# Side-chain swaps in a minibinder against a MoaD/ThiS family protein

The site on this MoaD/ThiS family protein from Pseudomonadota posed a mixed chemical problem. Leucines on strands and loops lay among polar side chains and exposed backbone, so a helical binder had to cover greasy surface while accommodating groups that would otherwise hydrogen-bond to water. All structures and binding outcomes were computed, and none was measured.

Target sequence: MAAPPPRPSSAWVSAEHRALQVGIKVTGRLVDYFDGTEVILPTGASVAEALAAIGITADQVGLVAVNGESVARAQYGERLLGDGDSMTVLAPLTGG

Starting binder, 90 residues: SSNLSVDERFELASGHLLEKLAEIVEPAPEMRDEADRIRRLIHGGASAKEIARGLKRAHSKARGRVKEYLAVFAEMFDKLARDRAAEAAQ

This is the structural model for those sequences.
């Protein structure tokens, strides 16, 4: 039974205390760029950093909402995310 | 994280919705009357609940990406209405 390194996966918990888990919902053609349901980000990450982490550039975005609240494009770089936040991303209404 | 009041969030969401309503008519000219109705609600000082109701009406008539946008905004204003009610109960 002595399964060995039973992982001290707990040993990495302290590193995980510096990370956020953010739920992600994308729709339409954005699913081609991100097909997951969440992303792990460093503490202090912004909406802009979350978009970059999931492979979506600003020109592919028409609307961002965090926890049901809209985030204007001008605020993407300053709006910080918290652990457990939910972010919805929609493609632009025009050009698509 | 956000530390804005419910009133500040309502103002930001309303401004963002006005911007997107102007964009909706281009790909969906048939939605012009509904977009105008919602715009009048906002400028007339309608509550978050009234705006959400208008958005749900427009959503039922919309298709495609326009429908997705209206759904997200309807949920935004429903949440604002709930948060306002919760704040008033304190």
């Amino acid at each position: 039974m002595a399964a060995p390194p039973p992982r001290p996966s707990s040993a990495w918990v302290s590193a995980e205390h510096r990370a956020l888990q953010v739920g992600i919902k994308v729709t339409g053609r954005l699913v081609d760029y991100f097909d997951g349901t969440e992303v792990i980000l460093p503490t202090g990450a912004s909406v802009a950093e979350a978009l970059a982490a999931i492979g979506i550039t600003a020109d592919q975005v028409g609307l961002v909402a965090v926890n049901g609240e809209s985030v204007a494009r001008a605020q993407y770089g300053e709006r910080l995310l918290g652990d457990g936040d939910s972010m919805t991303v929609l493609a632009p209404l025009t050009g698509g | 994280s956000s530390n804005l009041s419910v009133d500040e969030r309502f103002e930001l969401a309303s401004g963002h919705l006005l911007e997107k309503l102007a964009e909706i008519v281009e790909p969906a000219p048939e939605m012009r009357d509904e977009a105008d109705r919602i715009r009048r609600l906002i400028h007339g000082g309608a509550s978050a609940k009234e705006i959400a109701r208008g958005l749900k009406r427009a959503h039922s008539k919309a298709r495609g990406r326009v429908k997705e946008y209206l759904a997200v905004f309807a949920e935004m204003f429903d949440k604002l209405a709930r948060d306002r009610a919760a704040e008033a109960a304190q």

The binder faced the target with helices 1 and 4. Each variant was made from, and compared with, the working design, the best one found up to that point.

## p.Pro27Ile

The p.Pro27Ile swap gave a predicted gain and was carried forward. Proline, in binder helix 1, had only grazed target Leu93, whereas isoleucine rested against it, joined by binder Lys20. Fuller hydrophobic coverage of this loop leucine was the likely benefit.

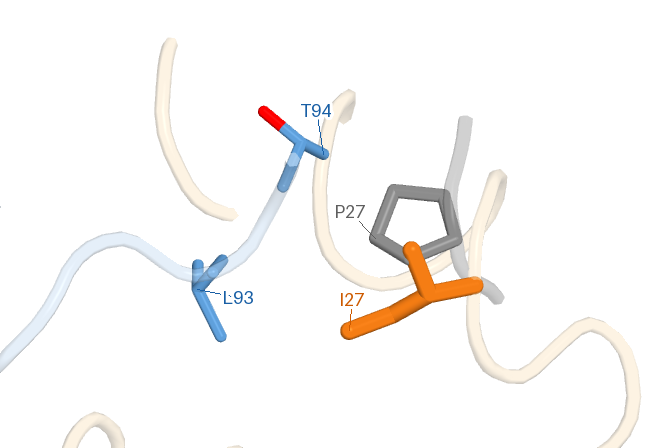
Binder p.Pro27Ile near target Leu93 and Thr94, with the old side chain gray, the new one orange and target residues blue. Each close-up shows one of several predicted models, with close polar atoms joined by dashes; the text goes by what most predictions agree on, which may be fewer bonds.

## p.Val72Ala

A predicted loss followed p.Val72Ala, which was discarded. Valine in binder helix 4 had sat against the target's strand residues Leu63 and Leu90, and alanine scarcely reached either. Binder Met76 picked up target Gly68, but this apparently did not repay the lost hydrophobic contact.

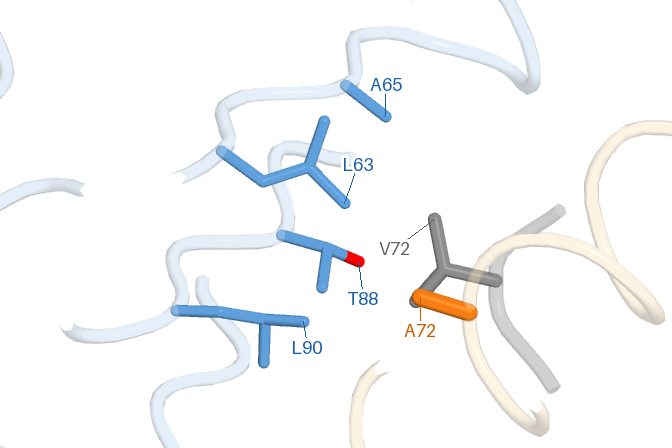
Binder p.Val72Ala with target Leu63, Ala65, Thr88 and Leu90.

## p.Glu34Tyr + p.Glu68Asp

Together, p.Glu34Tyr + p.Glu68Asp produced a predicted gain, and both entered the working design. Binder position 34, in helix 2, made no lasting target contact with either side chain. In helix 4, the shorter Asp68 preserved glutamate's hydrogen bond and packing with target Thr27. Binder Arg65 gained a bond to the target's Leu93 backbone and left its Ala91. Neither swap could be credited separately.

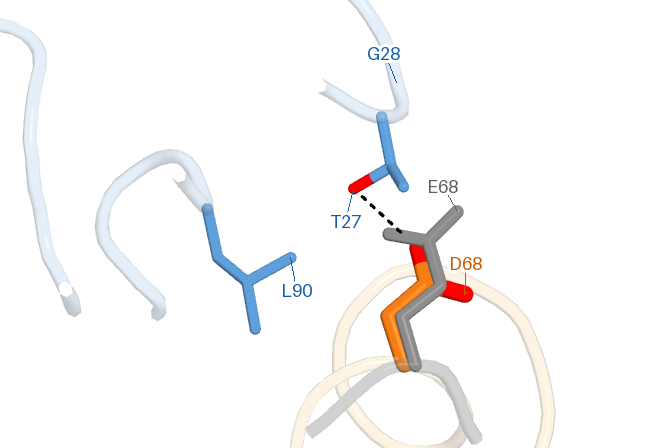
Binder p.Glu68Asp with target Thr27, Gly28 and Leu90.

## p.His16Gln

The p.His16Gln variant showed a predicted gain and became the working design. Histidine in binder helix 1 had simply leaned on target Ser70, while glutamine hydrogen-bonded to it, and binder Leu12 also reached that serine. The flexible amide seemed to suit this polar loop, even though binder Val72 lost touch with target Leu63 and binder Asp83 approached the like-charged target Glu69.

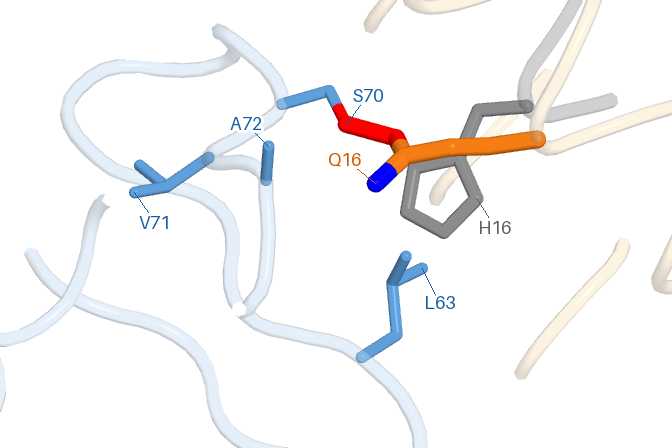
Binder p.His16Gln with target Leu63, Ser70, Val71 and Ala72.

## p.Arg65Lys

Predicted binding was essentially unchanged by p.Arg65Lys, and arginine stayed. Lysine in binder helix 4 retained both the packing against target Leu93 and the bond to its backbone. It no longer lay close to the positive target Arg29, suggesting that this repulsion had cost little.

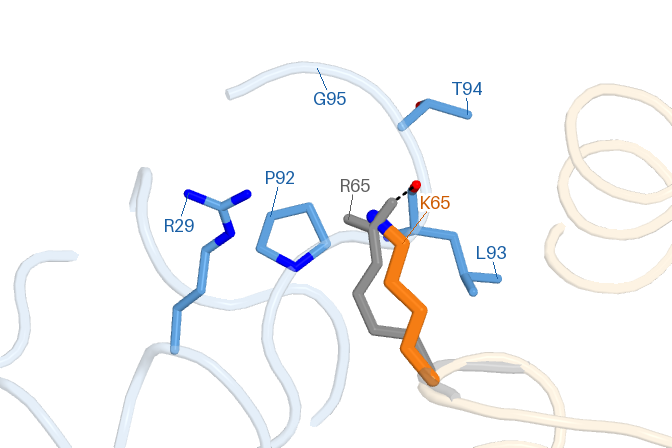
Binder p.Arg65Lys with target Arg29, Pro92, Leu93 and Thr94.

## p.Val66Pro

The p.Val66Pro swap was neutral in the prediction and was not kept. Valine in binder helix 4 by now only brushed target Leu93, and proline met it more fully. Any benefit may have been negligible, or offset by proline's poor fit to helices.

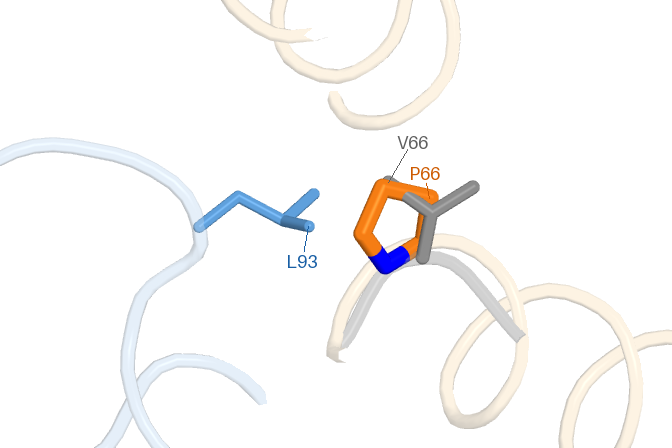
Binder p.Val66Pro beside target Leu93.

## p.Tyr69Phe

With p.Tyr69Phe came a large predicted loss, so tyrosine remained. In binder helix 4, both rings lay against target Gly62, Leu63, Leu90, Ala91 and Leu93, but only tyrosine hydrogen-bonded to the Ala91 backbone. Binder Leu12 and Glu23 also lost their contacts with target Ser70 and Thr94, respectively. The hydroxyl probably anchored the ring and satisfied a backbone group within an otherwise greasy patch.

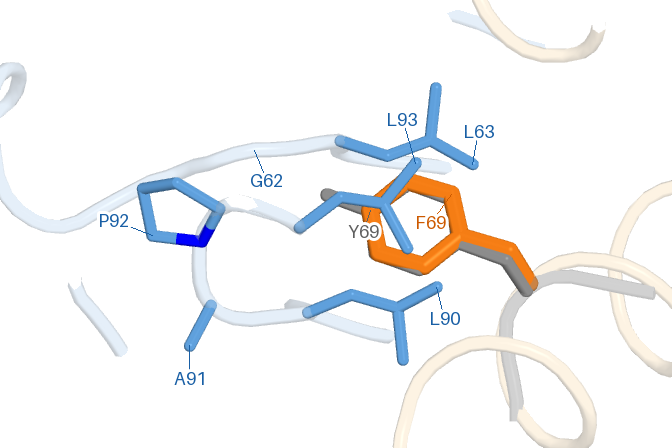
Binder p.Tyr69Phe among target Gly62, Leu63, Leu90, Ala91, Pro92 and Leu93.

## p.Gln16Asn

Shortening the amide through p.Gln16Asn brought a predicted loss, and glutamine was retained. Asparagine still hydrogen-bonded to target Ser70, so that bond alone did not explain the preference. Binder Leu12 slipped off the serine, hinting that glutamine's extra methylene allowed a better seating of helix 1.

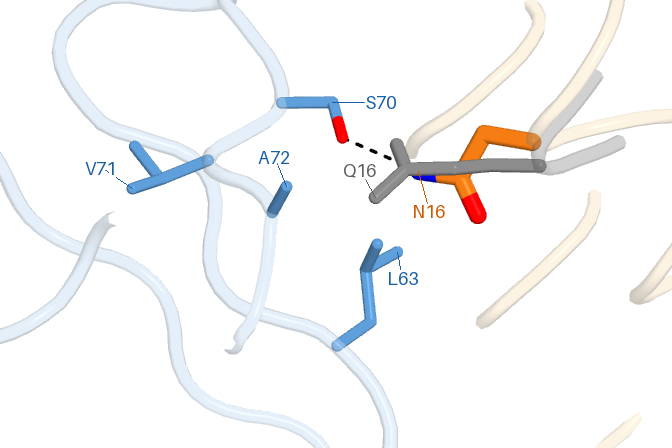
Binder p.Gln16Asn with target Leu63, Ser70, Val71 and Ala72.

## p.Arg65Phe

Neither a predicted gain nor a loss emerged from p.Arg65Phe, which was set aside. Phenylalanine still covered target Leu93 but gave up both the backbone bond and the repulsion from target Arg29, while binder Tyr69 left target Gly62. Contact with Leu93, common to arginine, lysine and phenylalanine, may have mattered more than charge.

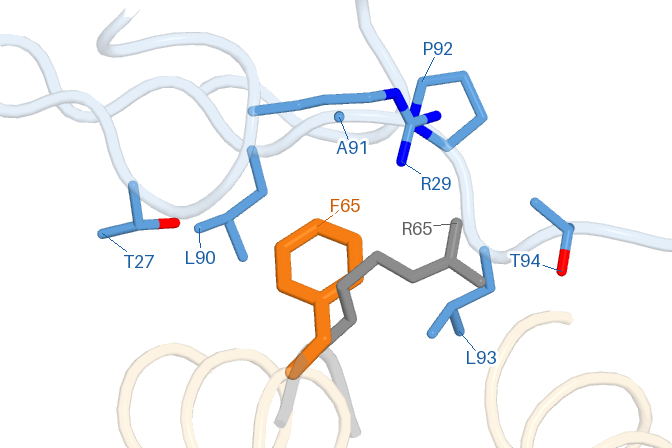
Binder p.Arg65Phe near target Thr27, Arg29 and Leu90 through Thr94.

## p.Glu23Leu + p.Tyr69His

The pair p.Glu23Leu + p.Tyr69His caused a large predicted loss and was dropped. Glu23 in binder helix 1 had lain against target Leu93 and Thr94, and binder Tyr69 had bonded to the target's Ala91 backbone. The variant could not be placed reliably, leaving its contacts unknown. Given the phenylalanine result, removing tyrosine was the likelier cause, although this variant did not isolate it.

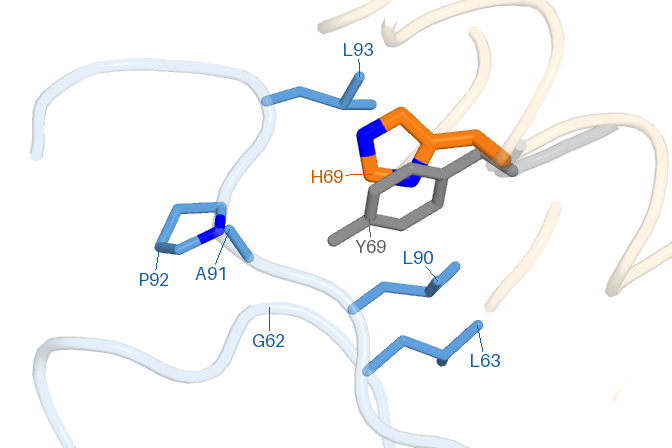
Binder p.Tyr69His, overlaid on the earlier design's pose, with target Gly62, Leu63 and Leu90 through Leu93.

## p.Arg65Lys + p.Lys79Pro

Combining p.Arg65Lys + p.Lys79Pro led to a predicted loss, and neither was adopted. Binder Lys65 bonded to the backbone of target Pro92 and Leu93. Further along helix 4, Lys79 had stretched across target Asn67, Gly68 and Glu69, whereas proline made no persistent contact, and binder Met76 lost target Leu63. Because p.Arg65Lys alone had been neutral, the proline was probably responsible, through lost reach or a distorted helix.

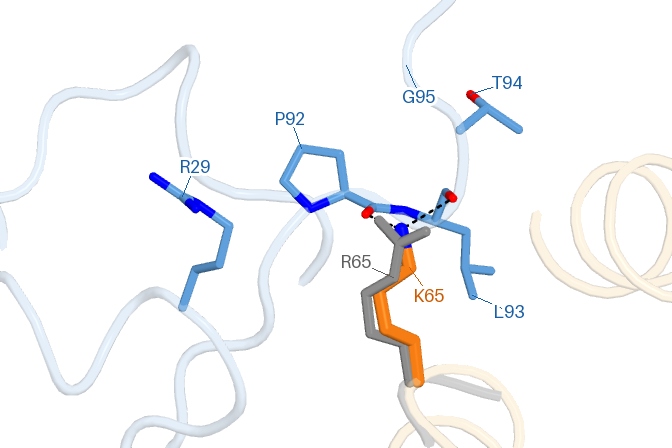
Binder p.Arg65Lys with target Arg29, Pro92, Leu93 and Thr94.

## p.Val66Phe

The prediction stayed about level with p.Val66Phe, so valine was kept. Like proline, phenylalanine turned a marginal contact with target Leu93 into a fuller one. Extra coverage from this position appeared to add little.

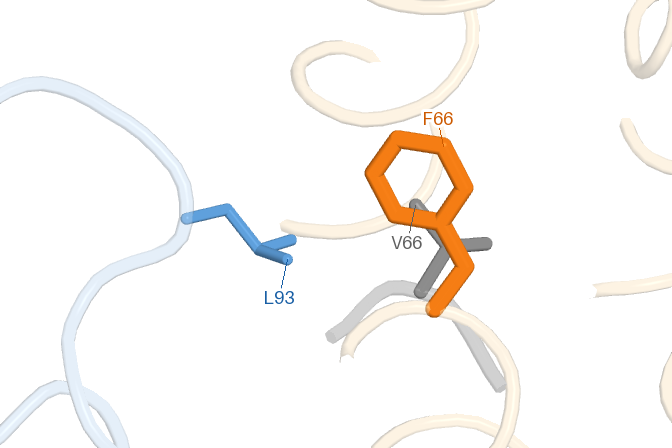
Binder p.Val66Phe beside target Leu93.

## p.Glu23Leu + p.Met76Leu

No clear predicted change accompanied p.Glu23Leu + p.Met76Leu, and the working design stood. Binder Leu23 preserved glutamate's contacts with target Leu93 and Thr94, further implicating p.Tyr69His in the earlier loss. In helix 4, Leu76 exchanged methionine's contacts with target Leu63 and Ala65 for Gly68 and Glu69, while staying on Ser70. Binder Leu12 left that serine, so its contact seemed dispensable here.

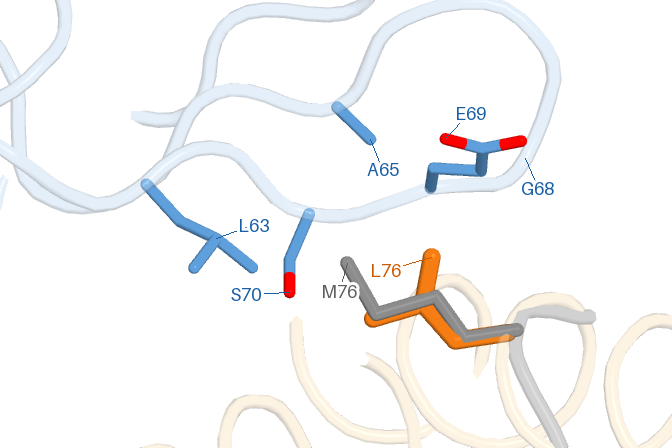
Binder p.Met76Leu with target Leu63, Ala65, Gly68, Glu69 and Ser70.

## p.Ser2Thr

The p.Ser2Thr variant was predicted to bind about as well and was not taken up. Serine in the binder's N-terminal loop had hydrogen-bonded to target Glu69, while threonine formed no stable contact. Binder Lys79 gained a salt bridge to that glutamate, possibly compensating.

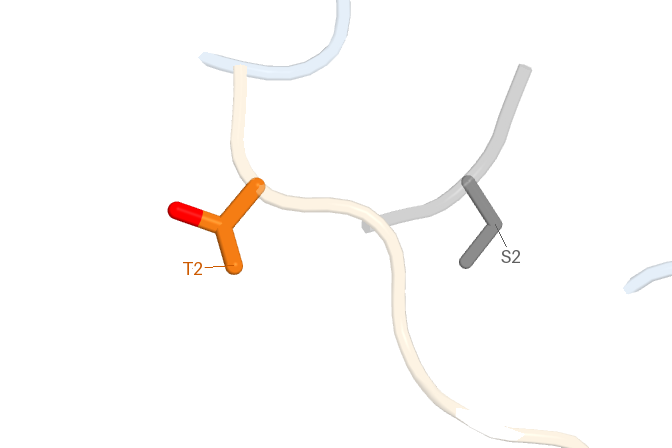
Binder p.Ser2Thr, with the old binder overlaid on the new pose and no target residue near enough to draw.

## p.Arg9Gln

For p.Arg9Gln, the predicted effect was negligible, and arginine remained. Glutamine in binder helix 1 still touched target Glu69 but lacked arginine's salt bridge. Meanwhile, binder Asp83 moved away from that like charge, and the binder's Ser1 backbone bonded to target Arg79. These shifts may have balanced out.

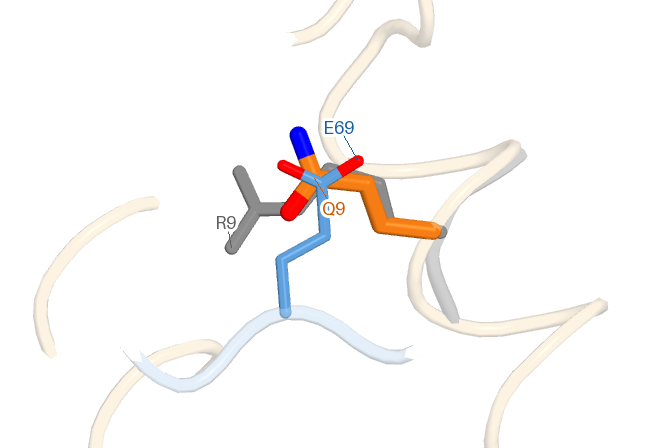
Binder p.Arg9Gln beside target Glu69.

## p.Glu26Ser + p.Val72Leu

The swaps p.Glu26Ser + p.Val72Leu made little predicted difference and were left out. Position 26 in binder helix 1 only skimmed target Thr94 with either residue. Binder Leu72 extended valine's contact with target Leu90 to Leu63, Ala65 and Thr88. Alongside the alanine result, this suggested that valine was already large enough, though leucine was not tested alone.

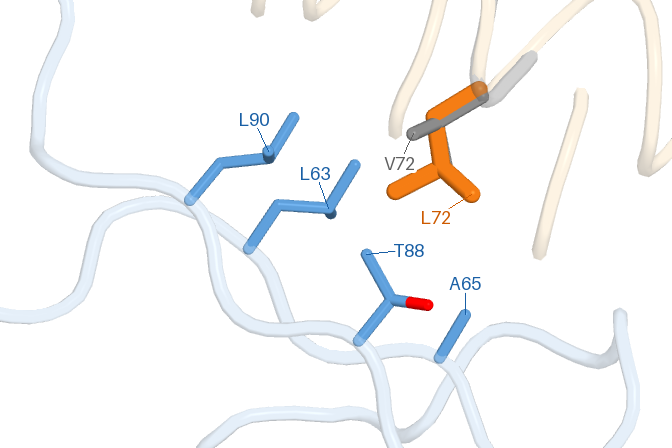
Binder p.Val72Leu with target Leu63, Ala65, Thr88 and Leu90.

## The resulting design

The best design carried p.His16Gln + p.Pro27Ile + p.Glu34Tyr + p.Glu68Asp. It showed a large predicted gain over the start, with a confidently modelled interface.

Final binder: SSNLSVDERFELASGQLLEKLAEIVEIAPEMRDYADRIRRLIHGGASAKEIARGLKRAHSKARGRVKDYLAVFAEMFDKLARDRAAEAAQ

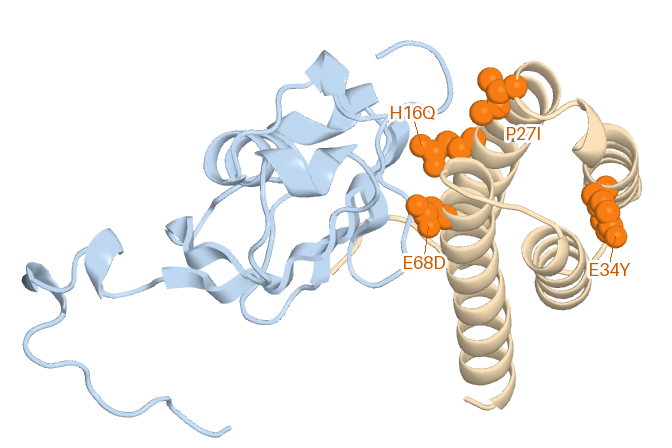
The final complex, with the target pale blue, the binder pale orange and side chains differing from the start as orange spheres.

## What the target wanted from a binder

Above all, the predictions favored tyrosine at binder position 69, with its ring among target Leu63, Leu90 and Leu93 and its hydroxyl available to the Ala91 backbone. Around it, they favored hydrophobic side chains: isoleucine at binder position 27 against target Leu93, and at least valine's bulk at binder position 72 against target Leu90. Binder Ile24 and Phe73 also touched the target's leucines but were never varied.

At the polar edge, the predictions preferred glutamine at binder position 16 for target Ser70 and supported keeping binder Lys79 along the target's Asn67 to Glu69 loop. Binder Tyr34 and Asp68 were favored only as a pair, while positions 2, 9, 65 and 66 tolerated the substitutions tried. The changes to avoid were replacing binder Tyr69, shrinking position 72 to alanine, shortening position 16 to asparagine and, probably, placing proline at position 79.